# Tuning a helical minibinder against a Streptomyces membrane protein

The binder covered a largely helical surface on a membrane protein from Streptomyces finlayi. This surface ran from a hydrophobic stretch and its neighboring loop, past a tyrosine, to a polar patch rich in arginine.

Target sequence, possibly one domain of the protein: MPVVLTVFITALQAALWGYARNLAQSAAREGVTAGRMYGAGPGAGAAQARSVLKRRAGTNLTGHAVSTAGSSPNLIRITVTGRAQSLVPGIPDWPVTAQASGEVERWTVPQ

Starting binder, 85 residues: NNYNYIVPRTIAVQKIQRIVNKIIEEIVKKLQKLIKKILKKLDDGDDDDEEIEKLLEELAKEGKKLLEPIEVAEEVQIIEDILNN

The two are predicted to dock like this:
Amino acid sequence: MPVVLTVFITALQAALWGYARNLAQSAAREGVTAGRMYGAGPGAGAAQARSVLKRRAGTNLTGHAVSTAGSSPNLIRITVTGRAQSLVPGIPDWPVTAQASGEVERWTVPQ
Amino acid sequence: NNYNYIVPRTIAVQKIQRIVNKIIEEIVKKLQKLIKKILKKLDDGDDDDEEIEKLLEELAKEGKKLLEPIEVAEEVQIIEDILNN
Repeated sequence: MPVVLTVFITALQAALWGYARNLAQSAAREGVTAGRMYGAGPGAGAAQARSVLKRRAGTNLTGHAVSTAGSSPNLIRITVTGRAQSLVPGIPDWPVTAQASGEVERWTVPQ
Repeated sequence: NNYNYIVPRTIAVQKIQRIVNKIIEEIVKKLQKLIKKILKKLDDGDDDDEEIEKLLEELAKEGKKLLEPIEVAEEVQIIEDILNN
């Protein structure tokens, strides 16, 4: 019985971890979308990512943080970290990391 | 203006996402309680096998409830990605 219980709980935990990672990934992608726009920059991207997390994370992704490390004048890179809730008392919440990047919109041709 | 275009999320998509997030949160709370109770009974050496079996059945039932909202959340995210591209 303990083996079956362990396998089942592990599968549920993996599903929750995957959901948390998908939330983080969605926030990172929306951050990149915002930050890559002409004139916006990595700070605007991070602000958008944080807004998504504030709206969607709830208890499914806790302790979230947003980083723009690795960004450059031509590249927006947004990293979102956080934790997925542990189902088992005594086991710490599981770390989650997601990244997205995109080239800065450089097209400025008028007309 | 299309390259500055931010595709607004529909109210329907945002509502579905909020509902799914809430459902998952509630199931997680129930699962945490069930798992804690099962582990306590196992740790105490309680040999009431009928009660433990009932808790395991409830855990299986609640755990299975988790799969559909996670799948729905993934599908909604795919649709949102399509609409925003």

Every structure and outcome here was computed, and none was measured in a lab. Each step mutated the best design so far, initially the starting binder.

## 1. N4I and Q77Y

Binder Gln77, on helix 2, hydrogen-bonded to target Ser26 and Arg56, while the binder's loop residue Asn4 had no steady contact. Carrying N4I and Q77Y, the binder underperformed the start in predicted binding. Tyr77 rested against Ser26 without either hydrogen bond, so a bulky ring may have suited this spot poorly.

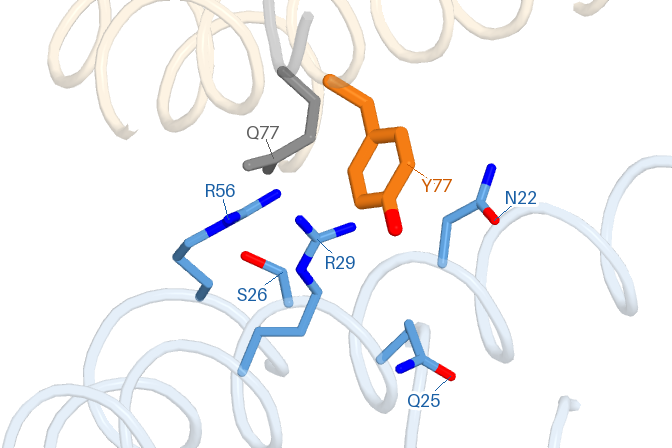
Q77Y near target Ser26 and Arg56, with the old side chain gray, the new one orange and target residues blue. Each close-up shows one of several predicted models, with close polar atoms joined by dashes; the text counts only contacts that most of the models share.

## 2. I6M and V28L

Binder Val28, on helix 1, sat against target Leu16, while binder Ile6 had no regular partner. With both mutated, modelled binding dropped sharply. Leu28 met target Gln85 instead, suggesting that the longer side chain did not fit valine's place.

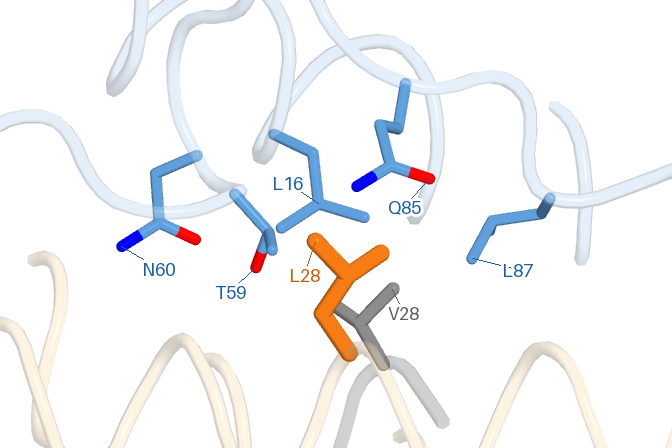
V28L near target Leu16 and Gln85.

## 3. R9N, Q77W and E80K

Binder Arg9 had no steady contact, Gln77 bonded to target Ser26 and Arg56, and binder Glu80 lay near the like-charged target Glu30. The takeaway for these mutations was that predicted binding deteriorated. Trp77 only grazed the target. Lys80 formed a salt bridge with Glu30 but approached Arg56, perhaps trading one repulsion for another.

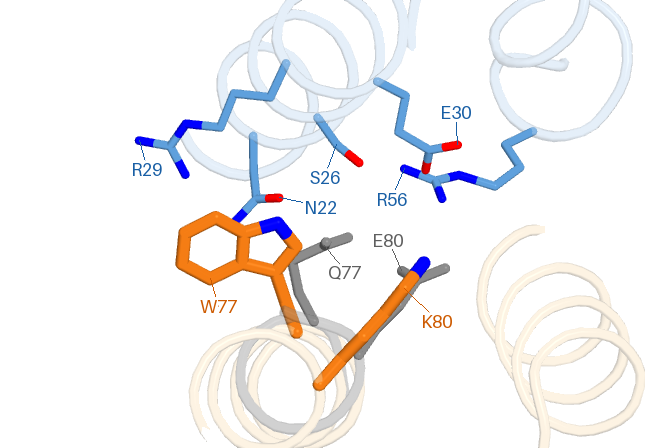
Q77W and E80K near target Ser26, Glu30 and Arg56.

## 4. R9K, E25H and Q32L

Binder Glu25 hydrogen-bonded to the backbone of target Thr59, and binder Gln32 to target Gln85 and the Ser86 backbone; Arg9 had no lasting contact. Swapping all three left a far weaker predicted binder. It could not be placed reliably on the target, so lost hydrogen bonds were only a possible cause.

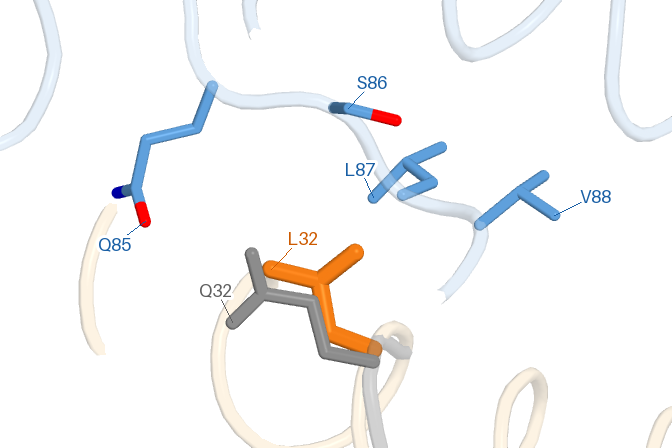
Q32L, laid onto the earlier design's pose, near target Gln85, Ser86 and Leu87.

## 5. Q14D and Q77L

Binder Gln14, on helix 1, lacked a steady partner, while Gln77 bonded to target Ser26 and Arg56. With Q14D and Q77L, the binder outperformed the start in predicted binding and became the best design so far. Asp14 formed salt bridges with target Arg55 and Arg56, and Leu77 nestled against target Asn22, Leu23 and Ser26. Either charge pairing or packing could have helped.

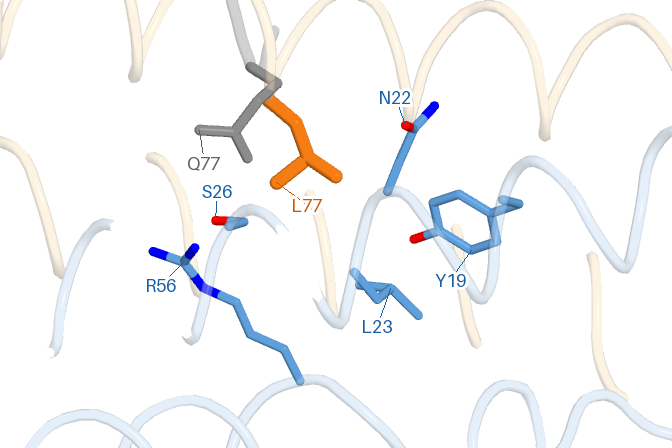
Q77L near target Asn22, Leu23 and Ser26.

## 6. R18I and L66F

Binder Leu66, on helix 2, touched target Leu12 and Leu16; binder Arg18 made no consistent contact. When both were replaced, computed binding fell steeply. Ile18 brushed target Arg55 and Phe66 kept both leucines, but binder Ile70 lost target Ala15 and Leu16. The ring may have disturbed neighboring packing.

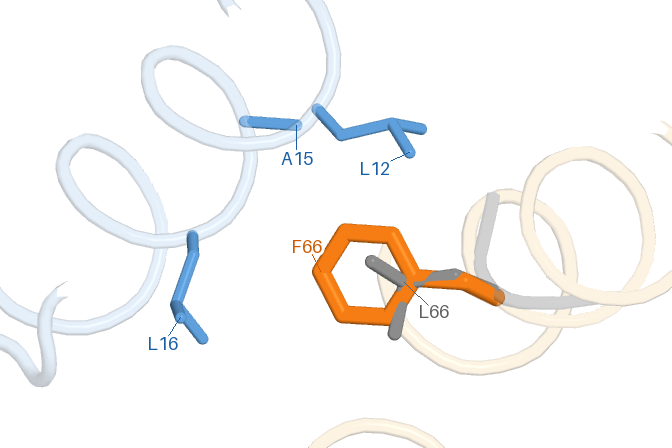
L66F near target Leu12, Ala15 and Leu16.

## 7. N21A, Q32K and L77M

Binder Asn21 hydrogen-bonded to target Tyr19 and the Arg56 backbone. Binder Gln32 held the target's Gln85 loop, and Leu77 touched target Asn22, Leu23 and Ser26. The upshot was that predicted binding held about steady, and the mutations were not kept. Met77 preserved leucine's contacts and Lys32 still bonded to Gln85. Ala21 lost asparagine's bonds, perhaps offset by its backbone bond to target Asn60 and new packing nearby.

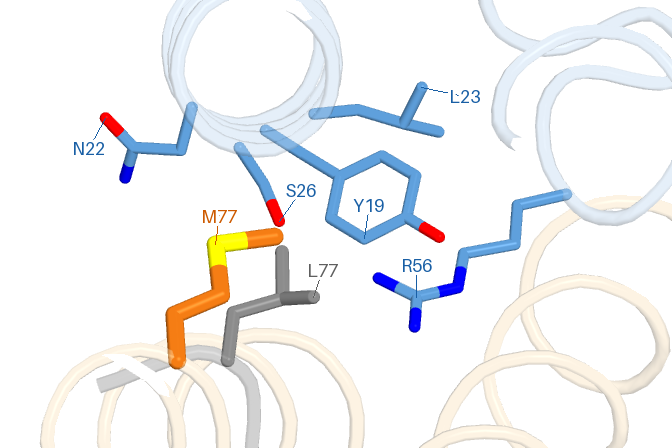
L77M near target Asn22, Leu23 and Ser26.

## 8. K36R and L59P

Binder Lys36 leaned on target Pro89, and binder Leu59 skimmed target Leu5 and Phe8. Introducing K36R and L59P gave a weaker binder in the prediction. Arg36 kept Pro89, and Pro59 grazed Phe8. Proline lacks the backbone hydrogen that helices rely on and may have distorted helix 2.

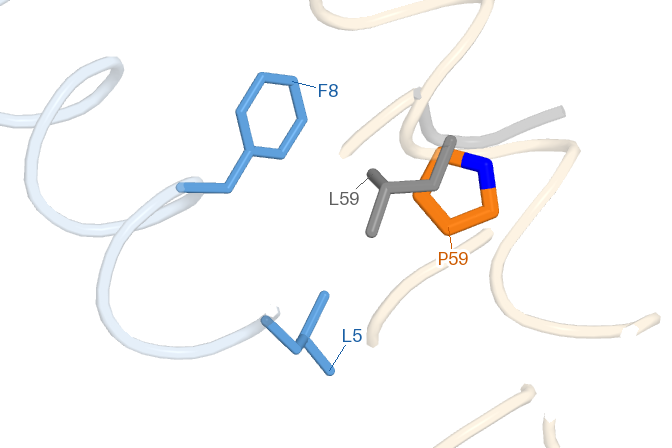
L59P near target Leu5 and Phe8.

## 9. E25Q and G63M

Binder Glu25 bonded to the side chain and backbone of target Thr59, while binder Gly63 lightly touched target Phe8 and Leu12. The binder carrying both mutations fell short of the best design so far in modelled binding. Gln25 lost the backbone bond. Met63 reached target Leu5, Phe8, Ile9 and Leu12, but binder Leu31 lost Leu12, so added bulk may have displaced existing packing.

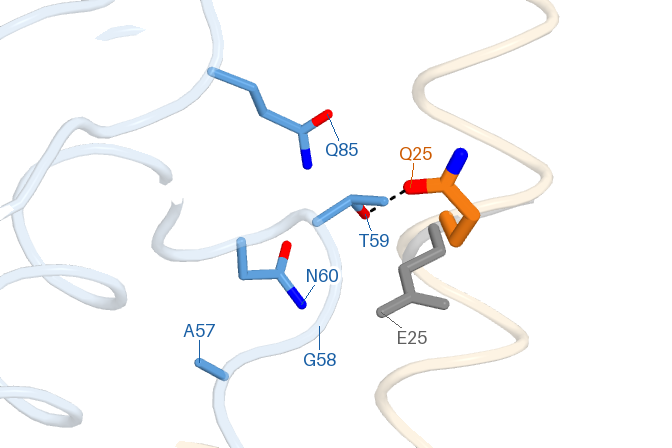
E25Q near target Thr59 and Asn60.

## 10. R9A and L77Q

Binder Leu77 lay against target Asn22, Leu23 and Ser26, and Arg9 still had no steady partner. With R9A and L77Q, computed binding stayed about level, and neither was adopted. The restored Gln77 hydrogen-bonded to Ser26. Since leucine seemed dispensable, Asp14 was the likelier source of the gain in step 5.

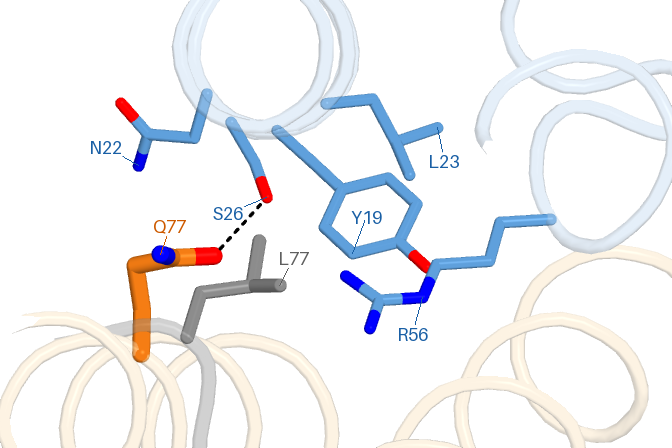
L77Q near target Asn22, Leu23 and Ser26.

## 11. L39Y, G63Y and N84H

Binder Leu39 touched target Pro89, Gly63 skimmed target Phe8 and Leu12, and binder Asn84 bonded to target Glu30. The verdict was a large deterioration in predicted binding. Both tyrosines found hydrophobic partners and His84 kept Glu30, yet binder Ile35, Leu56 and Ile70 lost contacts. As in step 9, crowding at position 63 was plausible.

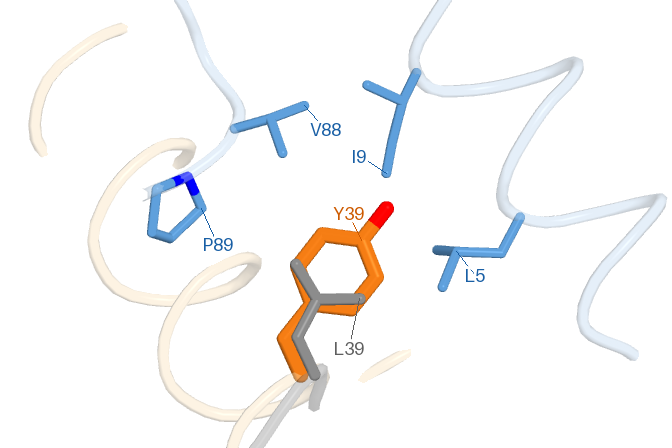
L39Y near target Leu5, Ile9, Val88 and Pro89.

## 12. Q17L, Q32K and L39I

On binder helix 1, Gln17 bonded to target Tyr19, Gln32 held target Gln85, Ser86 and Leu87, and Leu39 met target Pro89. Swapping in these mutations made a stronger predicted binder, now the best design so far. Leu17 lay against target Arg56, Lys32 kept Gln85 and Leu87, and Ile39 kept Pro89. Leucine may have suited the hydrocarbon part of arginine, although no mutation was tested alone.

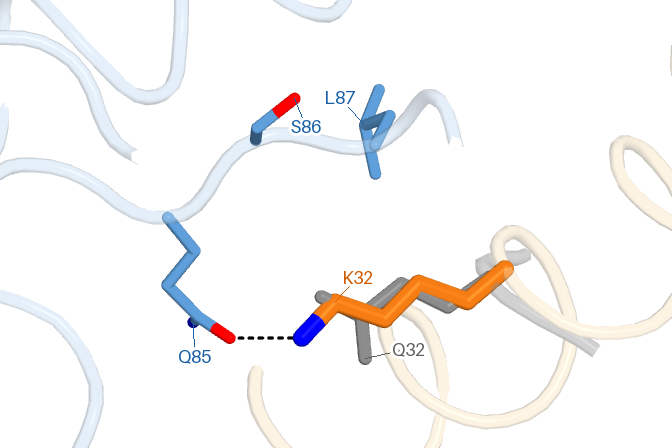
Q32K near target Gln85, Ser86 and Leu87.

## 13. D43K, I52Y and E80N

Binder Asp43 and Ile52 lacked steady contacts, while Glu80 paired with target Arg56 close to target Glu30. The mutated binder roughly matched the best design so far in predicted binding and was set aside. Tyr52 brushed target Leu5 and Asn80 hydrogen-bonded to Glu30. Relief from repulsion may have balanced the lost salt bridge.

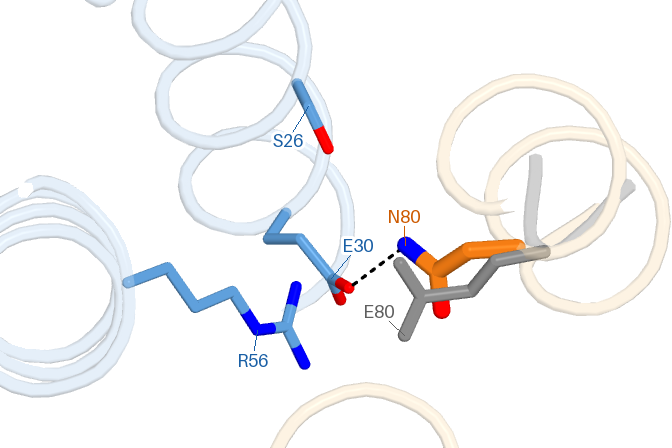
E80N near target Glu30 and Arg56.

## 14. T10L, R18I and L66F

Binder Thr10 grazed target Arg55 and Arg56, Arg18 had no regular partner, and Leu66 touched target Leu12 and Leu16. With all three replaced, modelled binding dropped. Leu10 met target Glu30, Ile18 brushed Arg55 and Phe66 kept both leucines, while binder Leu31 and Leu59 lost contacts. Echoing step 6, this implicated R18I or L66F without separating them.

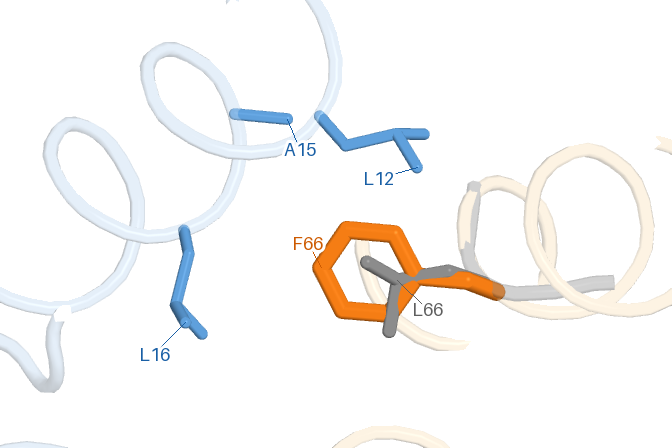
L66F near target Leu12, Ala15 and Leu16.

## 15. D14W, N21T and E74L

Binder Asp14 paired with target Arg55 and Arg56. Binder Asn21 bonded to target Tyr19, Asn60 and the Arg56 backbone, and binder Glu74 to target Asn22 and the Tyr19 backbone. The takeaway was that predicted binding deteriorated severely. Trp14 packed broadly but formed no salt bridges, Thr21 kept only its Tyr19 bond, and Leu74 merely rested on Asn22. Packing apparently could not replace the polar network.

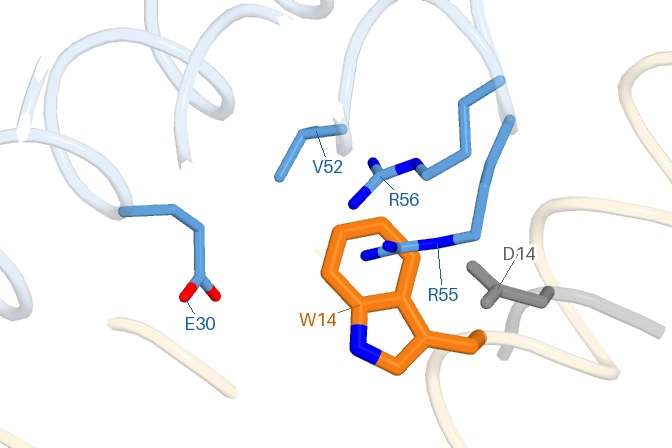
D14W near target Glu30, Val52, Arg55 and Arg56.

## 16. I11K and E80N

Binder Ile11 made no lasting contact, and Glu80 sat near target Glu30 and Arg56. Swapping in I11K and E80N left an about equally good predicted binder, which was not carried forward. Lys11 found no partner and Asn80 again bonded to Glu30, consistent with an even trade.

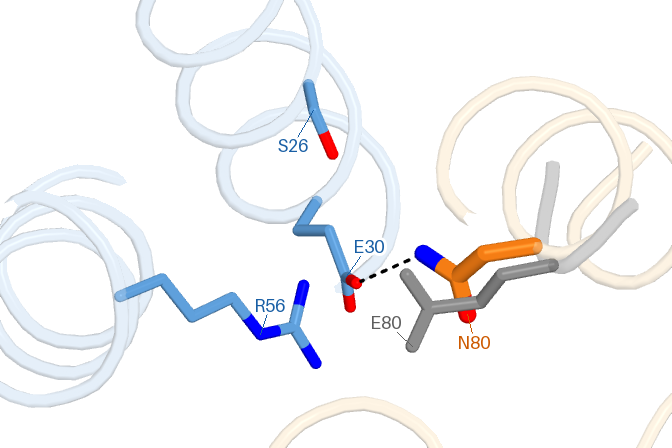
E80N near target Ser26, Glu30 and Arg56.

## What this target wants from a binder

The best design overall came from step 12 and carried Q14D, Q17L, Q32K, L39I and Q77L. It was predicted to bind better than the start, with a confidently modelled interface.

Final sequence: NNYNYIVPRTIAVDKILRIVNKIIEEIVKKLKKLIKKIIKKLDDGDDDDEEIEKLLEELAKEGKKLLEPIEVAEEVLIIEDILNN

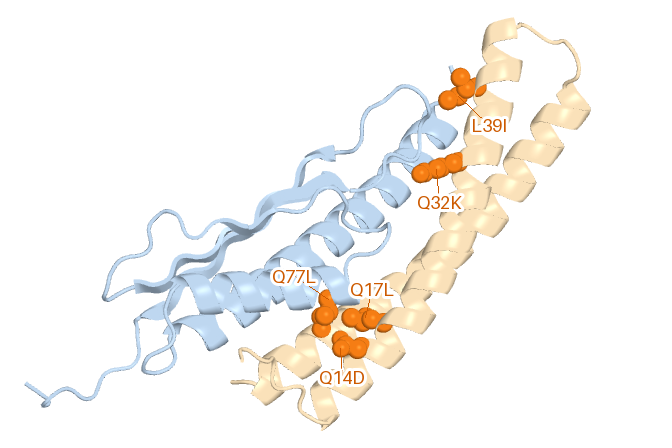
The final complex, with the target pale blue, the binder pale orange and side chains that differ from the start as orange spheres.

At the polar end, the predictions favored binder Asp14 facing target Arg55 and Arg56, with binder Leu17 alongside. Binder Asn21 and Glu74 supplied hydrogen bonds around target Tyr19, although one combination tolerated losing Asn21. Binder position 77 accepted leucine, methionine or glutamine, and position 80 glutamate or asparagine.

Along the hydrophobic stretch and loop, the favored binder used aliphatic side chains at Val28, Leu31, Ile35, Ile39, Leu56, Leu59, Leu66 and Ile70. It kept glycine at 63, and either lysine or glutamine at 32 could bond to target Gln85.

Predicted binding suffered in designs with aromatic rings at binder positions 14, 39, 66 or 77, extra bulk at 28 or 63, or proline within helix 2. Those mutations all came with others, so each remained only a suspect. Overall, the predictions favored matching the target's charges and preserving existing packing over adding larger side chains.